The surface that this minibinder covered on FliW, a flagellar assembly factor from Paenibacillus, was a largely hydrophobic patch assembled from strands, loops and short helices. The starting binder had two helices, and the second supplied most of the contacts. All structures and binding changes described here were computed, not measured.

Target sequence: MMVSTLQFGQIVVEEDHIITFPQGLPGFEEYRQYVILQSEADEPFSFMQSVDNHNLSFVITNPFLFYPSYEFQLPESVEEELGIKDAKDLMIWSIITVSSDIENITINLLAPVIINMATKIGKQVILHNTPYKTKHRLVDSAANTVPSQMDGEPSC

Starting binder, the first template: QSEEEKRMLEKAKEILKKVIKVEKALKRIDDEGDPKERARLINEITRRLFKLLRLIYLFAKEKRKEQ

Here is the predicted structure of the unmutated complex.
């Protein structure tokens, strides 16, 4: 199908790559369908683009690369809502906020975006009882190497 | 700490300054503007932003090597 995007114009997206957020995202509840746009040149960063609003996209990344000790428990109700049966099917993304100061470019570790790739259902989950905040500075992190996407092995 | 880390961060700051300049130019076009030039500036912002973010990632990787 065709998806209009601000950054890339119109693009062709396979319908089985569309991720449904049944409750939307906090503050954007009316937009419930997204596609993740990835490029090897942009790794480890991607866009999560709204299917219905060409102006609405989020810069996302794998939080475990920047914060290797990052961990949390999903509430049982969230696991059921997402249809989680195997941890291997989960993708965990964190939203990046860009700022005019490099020191203020941040990653949201308090509210990860959780996607079950088997069901293509996603939810932005606000964690409770956690030391994590909505604004962790990227320049304060120490990152691991990005694993190879195609084979699941690190390329270097 | 290292000279490589300092150089990466300095380069990232330079790219961010360019992103800010292009954002300001884009705002002028939104007020008075040409849709084709607006699309060009949005593409330029996007390209520079991802280059900036990749440099921040490489900076973070360099910090981990020192640990």
């Amino acid at each position: 199908m065709m998806v209009s995007t601000l950054q890339f114009g119109q693009i062709v997206v396979e319908e089985d790559h569309i991720i449904t957020f049944p409750q939307g995202l906090p503050g954007f509840e009316e937009y419930r369908q997204y596609v993740i746009l990835q490029s090897e040149a942009d790794e480890p960063f991607s866009f999560m683009q709204s299917v219905d609003n060409h102006n609405l996209s989020f810069v996302i990344t794998n939080p475990f690369l920047f914060y290797p000790s990052y961990e949390f428990q999903l509430p049982e109700s969230v696991e059921e809502e997402l249809g989680i049966k195997d941890a291997k099917d989960l993708m965990i993304w964190s939203i990046i906020t860009v700022s005019s100061d490099i020191e203020n470019i941040t990653i949201n570790l308090l509210a990860p975006v959780i996607i079950n790739m088997a069901t293509k259902i996603g939810k932005q989950v606000i964690l409770h009882n956690t030391p994590y905040k909505t604004k962790h500075r990227l320049v304060d992190s120490a990152a691991n190497t990005v694993p190879s996407q195609m084979d699941g092995e690190p390329s270097c | 700490q290292s000279e490589e880390e300092k150089r990466m961060l300095e380069k990232a700051k330079e790219i961010l300054k360019k992103v800010i300049k292009v954002e300001k130019a884009l705002k002028r076009i939104d007020d008075e503007g040409d849709p084709k030039e607006r699309a060009r500036l949005i593409n330029e912002i996007t390209r520079r932003l991802f280059k900036l973010l990749r440099l921040i990632y490489l900076f973070a990787k360099e910090k981990r090597k020192e640990q």

The first design, combining I56R, Y57H and K63Y, was predicted to be strongly affinity-lowering. In the template, Ile56 lay against the target's Ile102 and Leu138, Tyr57 covered its Pro44, Phe45 and Phe66, and Lys63 hydrogen-bonded to its backbone at Val139 and Ser141. The variant could not be placed reliably. A charge among hydrophobic side chains was a plausible cause, but no replacement could be singled out.

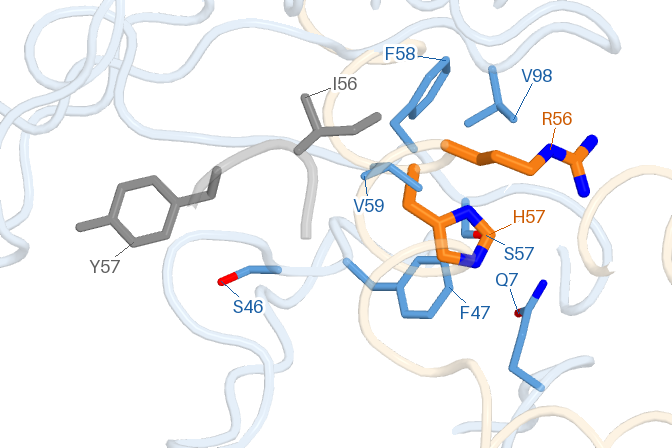
Y57H and I56R overlaid on the template's pose near target Gln7, Phe47, Val59 and Val98, with old side chains gray, new ones orange and target residues blue. These views use one predicted model apiece and draw its polar contacts as dashes; only those that persist from model to model count as bonds in the text.

I read R64L as a large predicted loss for binding. The binder's Arg64, late in the second helix, had rested on target Ala142, and with leucine no dependable pose emerged. That lone contact hardly explained the loss, though leucine lacks arginine's reach and hydrogen-bond donors.

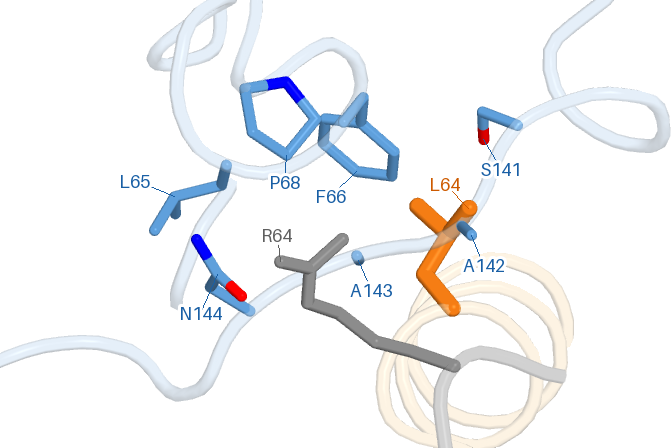
R64L overlaid on the template's pose beside target Leu65, Phe66, Ser141 and Ala142.

The sequence containing K13L, F50L and K63S was expected to bind far more loosely. The binder's Lys13 had touched target Ile102, while its Phe50 met target Asp42, Phe45 and Phe47. The design gave up that aromatic ring along with the lysine that bonded to the target's backbone. Its placement was uncertain, and the cause remained unresolved.

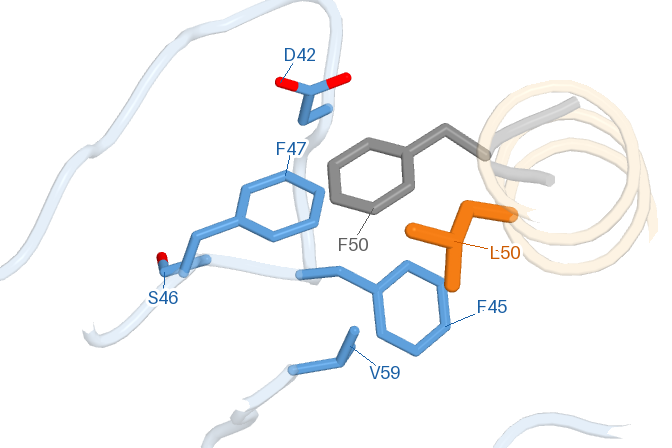
F50L with target Asp42, Phe45, Phe47 and Val59.

What A60V did to binding, in the model, was strengthen it. Ala60, on the binder's second helix, had only grazed the target's Phe66, Ser141 and Ala142, whereas valine settled against Phe66 and Ala142. Its extra methyl groups probably filled space that alanine left empty. This design became the template.

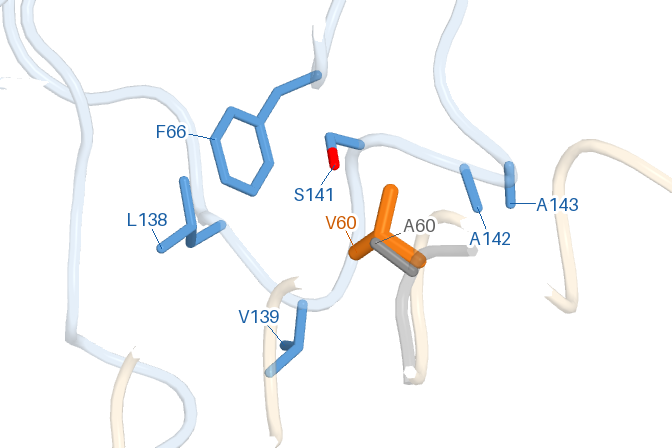
A60V among target Phe66, Leu138, Ser141 and Ala142.

At a quick pass, A39Q, N43Y and L52M together seemed to help predicted binding. Neither Ala39 nor Asn43 of the binder had made lasting contact. Now Gln39 hydrogen-bonded to the target's backbone at Leu6 and Gln7, and Tyr43 leaned on Phe8 in the same target loop. Met52 kept leucine's contact with target Ile102 and added Ile105, which the binder's Leu53 also reached. Longer side chains apparently widened the interface, though their separate shares were unknown. All three entered the template.

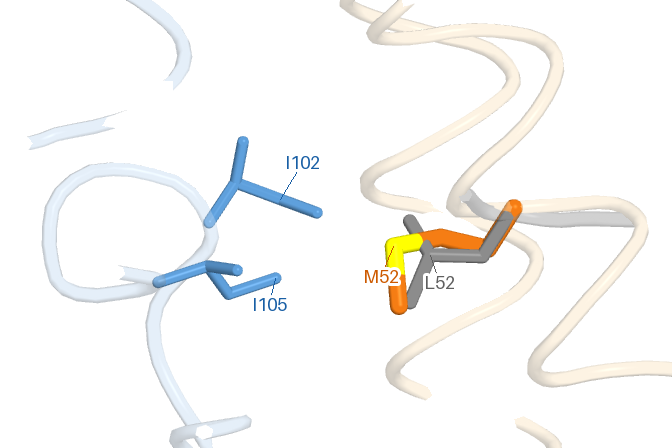
L52M beside target Ile102 and Ile105.

If Y57G were made, the model suggested, binding would be severely compromised. In this template, Tyr57 lay across the target's Pro44, Leu65 and Phe66, and glycine left no trustworthy pose. It removed a broad ring from a hydrophobic surface and may also have loosened the helix.

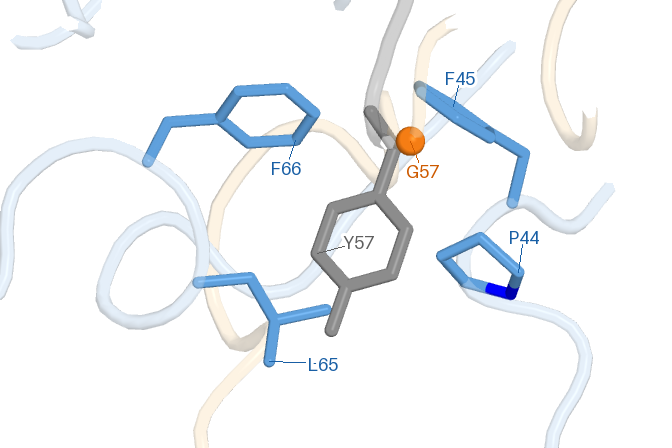
Y57G overlaid on the template's pose with target Pro44, Phe45, Leu65 and Phe66.

The variant with A12E, L16F and Q39N was rated strongly affinity-lowering by the prediction. On the binder's first helix, Ala12 had brushed target Ile102, and Leu16 had lain along the target's Ser100, Asp101 and Ile102. No convincing complex formed in the model. Larger residues may have crowded that stretch, or the shorter Asn39 may have missed the backbone that glutamine reached.

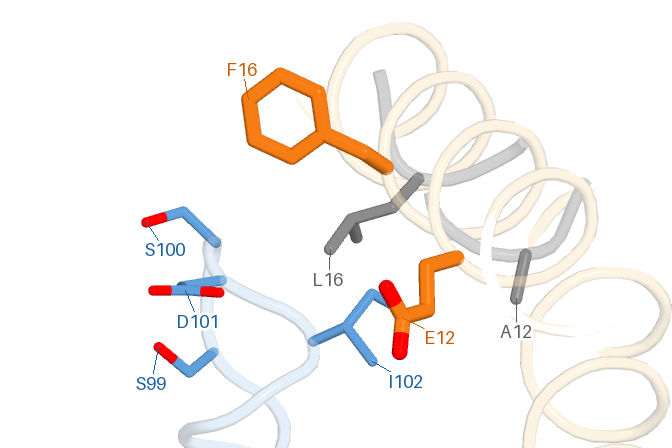
L16F and A12E overlaid on the template's pose beside target Ser100, Asp101 and Ile102.

To my eye, L9V, R64K and Q67R amounted to a large modelled loss. By now the binder's Arg64 hydrogen-bonded to the target's backbone at Leu65, Phe66 and Ser141 and touched Pro68. Lysine kept only the Phe66 bond, perhaps because its amine could not span the same groups as a guanidinium. The binder's Val9 remained marginal near target Ile102, and its Arg67 lost glutamine's faint contacts, so lysine was a suspect rather than a proven cause.

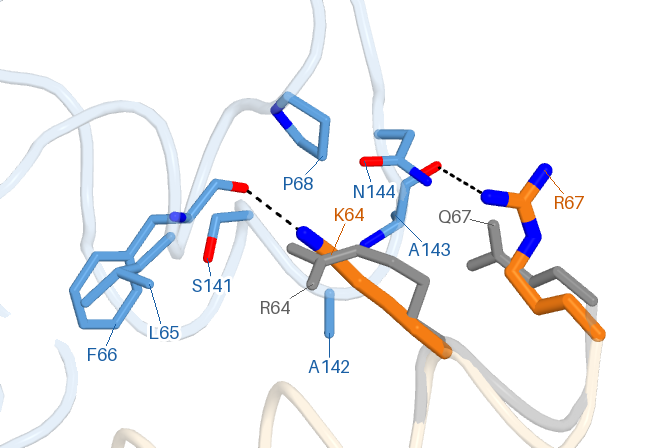
R64K and Q67R near target Leu65, Phe66, Pro68, Ser141 and Asn144.

The design carrying M52I and R54S was predicted to hold the target much more loosely. The binder's Met52 had bridged target Ile102 and Ile105, while its Arg54 only skimmed target Glu43 and Phe45. The variant had no reliable pose. Branched isoleucine may have fitted less well than flexible methionine, although the arginine could have mattered too.

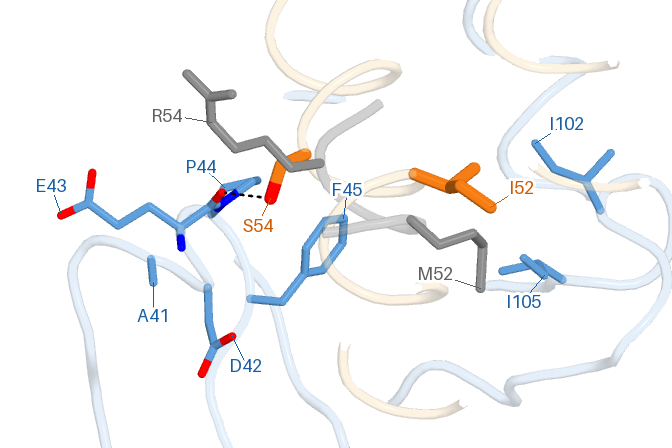
R54S and M52I with target Glu43, Phe45, Ile102 and Ile105.

The computed effect of E5A with L16A was to strengthen binding. Binder position 5 made no steady contact with either side chain. Ala16 merely brushed the target's Ser100 and Ile102, where leucine had sat firmly, and the binder's Leu9 gained a hold on Ile102. The contacts did not fully explain the gain; the smaller residue may have let the first helix settle differently. Both replacements joined the template.

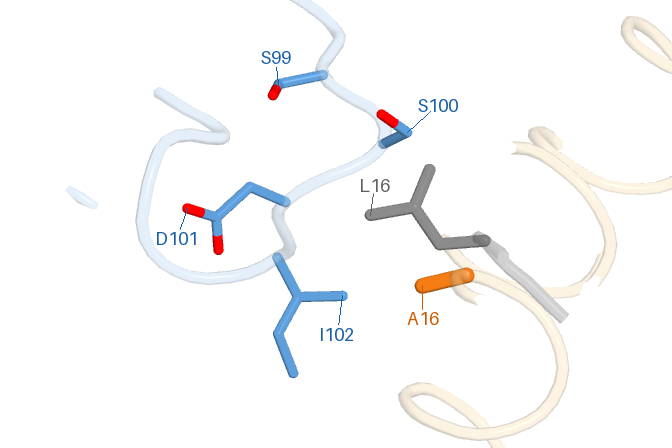
L16A beside target Ser99, Ser100, Asp101 and Ile102.

On a first look, E23K, Q39M and Y57E seemed to hurt modelled binding badly. The binder's Glu23 had hardly reached target Ser100, but Gln39 and Tyr57 were well engaged. The variant's position on the target was unresolved. Methionine could not reproduce glutamine's hydrogen bonds, and glutamate brought a charge to the site around target Phe45 and Phe66; either could have been costly.

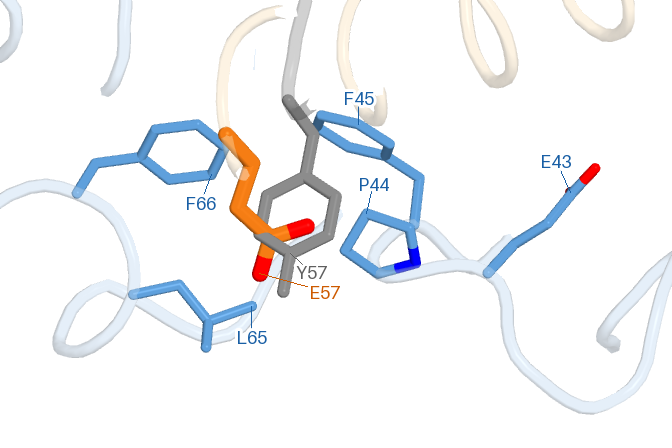
Y57E with target Pro44, Phe45, Leu65 and Phe66.

Were L53Q made, predicted binding would be greatly compromised. Leu53, in the middle of the binder's second helix, had nestled against the target's Phe45 and Ile105. Glutamine yielded no credible pose, probably because these nonpolar neighbours offered its amide no partner.

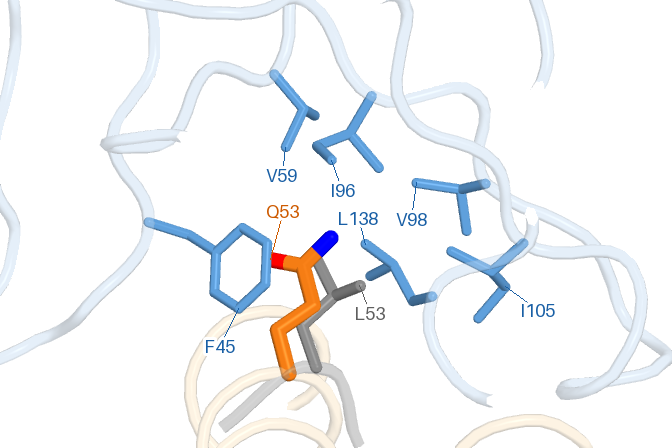
L53Q among target Phe45, Val59, Val98 and Ile105.

The combination of L9P, A16I and M52F was classed by the model as strongly affinity-lowering. All three binder positions had faced target Ile102, and the variant could not be positioned with confidence. Proline may have disrupted the first helix, while isoleucine and phenylalanine may have crowded the target.

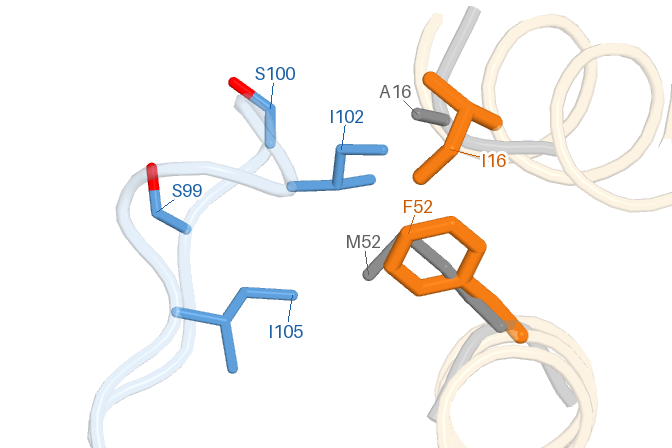
M52F and A16I near target Ser100, Ile102 and Ile105.

The way I saw it, L53V was a large loss for predicted binding. Valine still touched the target's Phe45 and Ile105, but the binder's Val60 lost contact with target Phe66. Being hydrophobic was apparently not enough: the shorter, branched side chain may have filled the site poorly and shifted the helix.

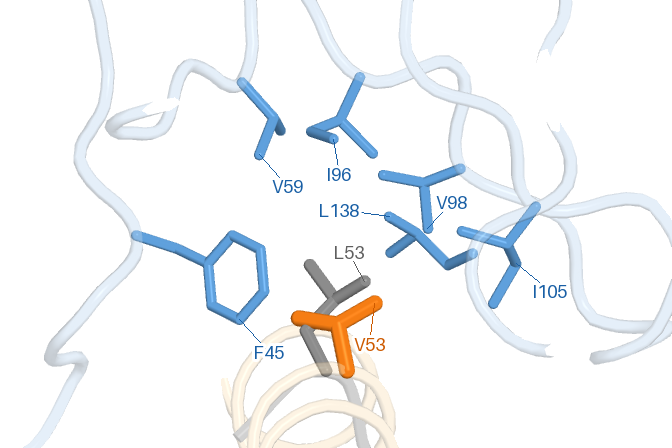
L53V among target Phe45, Ile96, Ile105 and Leu138.

The sequence with I42V and L53F was computed to bind far more loosely. The binder's Val42 preserved isoleucine's contacts with target Leu6 and Gln7. Phe53 added target Val59 and Val98 to leucine's partners, and the binder's Thr46 reached target Phe47, but its Tyr57 lost target Phe45. The larger ring may have displaced its neighbour, although it was not tested alone. Extra contacts did not guarantee a better fit.

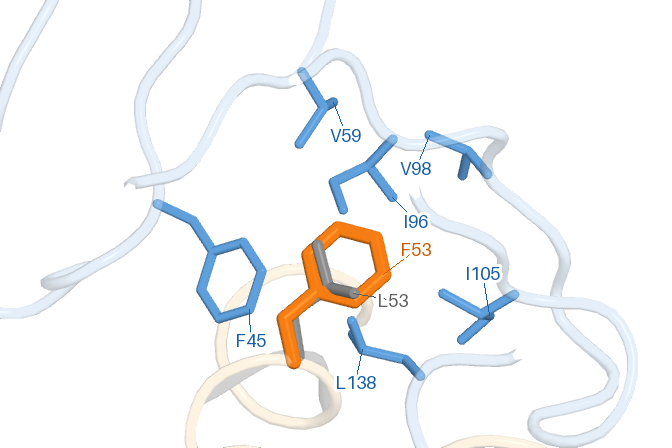
L53F among target Phe45, Val59, Val98 and Ile105.

What K13I and F50I did to predicted binding was leave it about as it was. The binder's Ile13 touched target Ile102, as lysine had. Its Ile50 kept target Asp42 and Phe47 but lost Phe45 and Val59. Elsewhere, the binder's Ala16, Thr46 and Arg54 gained contacts while its Leu9 and Val60 lost some, so the changes may have cancelled. The template stayed unchanged.

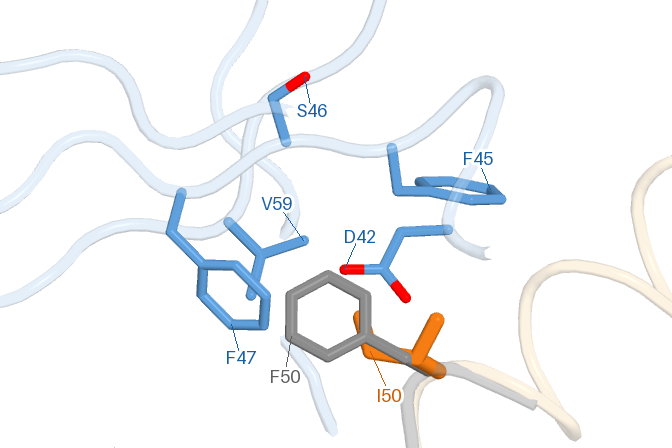
F50I with target Asp42, Phe45, Phe47 and Val59.

At a glance, M52A, K63E and R64E seemed to hurt predicted binding, though less severely than the earlier losses. The binder's Ala52 no longer reached target Ile102 or Ile105, and Glu63 retained lysine's contact with target Ala142. Glu64, unable to donate hydrogen bonds, lost arginine's links to the target's backbone. A new salt bridge from binder Lys13 to target Glu103 and a bond from binder Lys61 to the target's Leu65 backbone may have softened the loss.

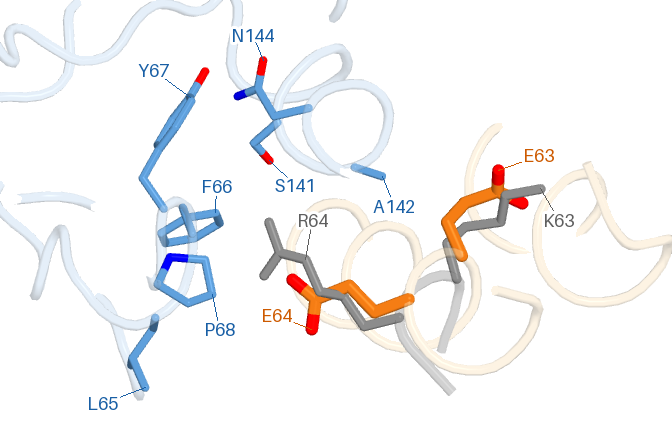
R64E and K63E near target Leu65, Phe66, Ser141 and Ala142.

If I15T and I56V were made, binding would be roughly untouched, according to the model. Binder position 15 had no lasting target contact before or after. Val56 maintained isoleucine's contacts with the target's Ile102 and Leu138, suggesting tolerance for a slightly smaller hydrophobic residue, although the binder's Leu9 slipped off Ile102. Neither replacement was kept.

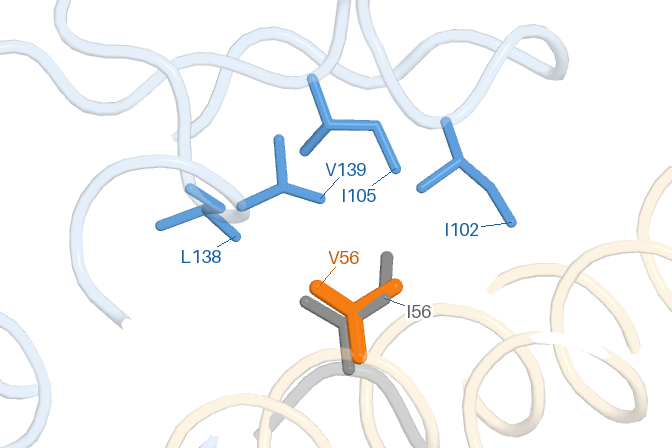
I56V with target Ile102, Ile105, Leu138 and Val139.

The best design overall was the template carrying E5A, L16A, A39Q, N43Y, L52M and A60V. It had a confidently modelled interface and was predicted to bind far better than the starting binder.

Final sequence: QSEEAKRMLEKAKEIAKKVIKVEKALKRIDDEGDPKERQRLIYEITRRLFKMLRLIYLFVKEKRKEQ

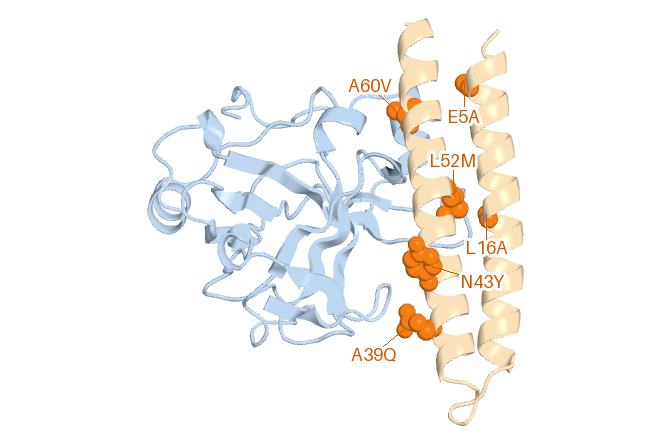
The whole final complex, with the target pale blue, the binder pale orange and side chains that differ from the start as orange spheres.

The predictions favored a closely fitted hydrophobic face on the binder's second helix. Single replacements gave the firmest evidence: leucine at 53 against target Phe45 and Ile105, tyrosine at 57 over target Pro44, Phe45, Leu65 and Phe66, valine at 60 against target Phe66 and Ala142, and arginine at 64, which bonded to the target's backbone. Grouped replacements supported, less directly, glutamine at 39 and tyrosine at 43 beside the target's N-terminal loop, methionine at 52 against target Ile102 and Ile105, and a small residue at 16. Isoleucine at 50 and valine at 56 appeared tolerable in the pairs tested.

The predictions disfavored making binder position 53 polar, smaller or probably larger, removing the tyrosine at 57, and replacing the arginine at 64. With less certainty, they also warned against charge at 56, bulk at 16 and proline within the first helix.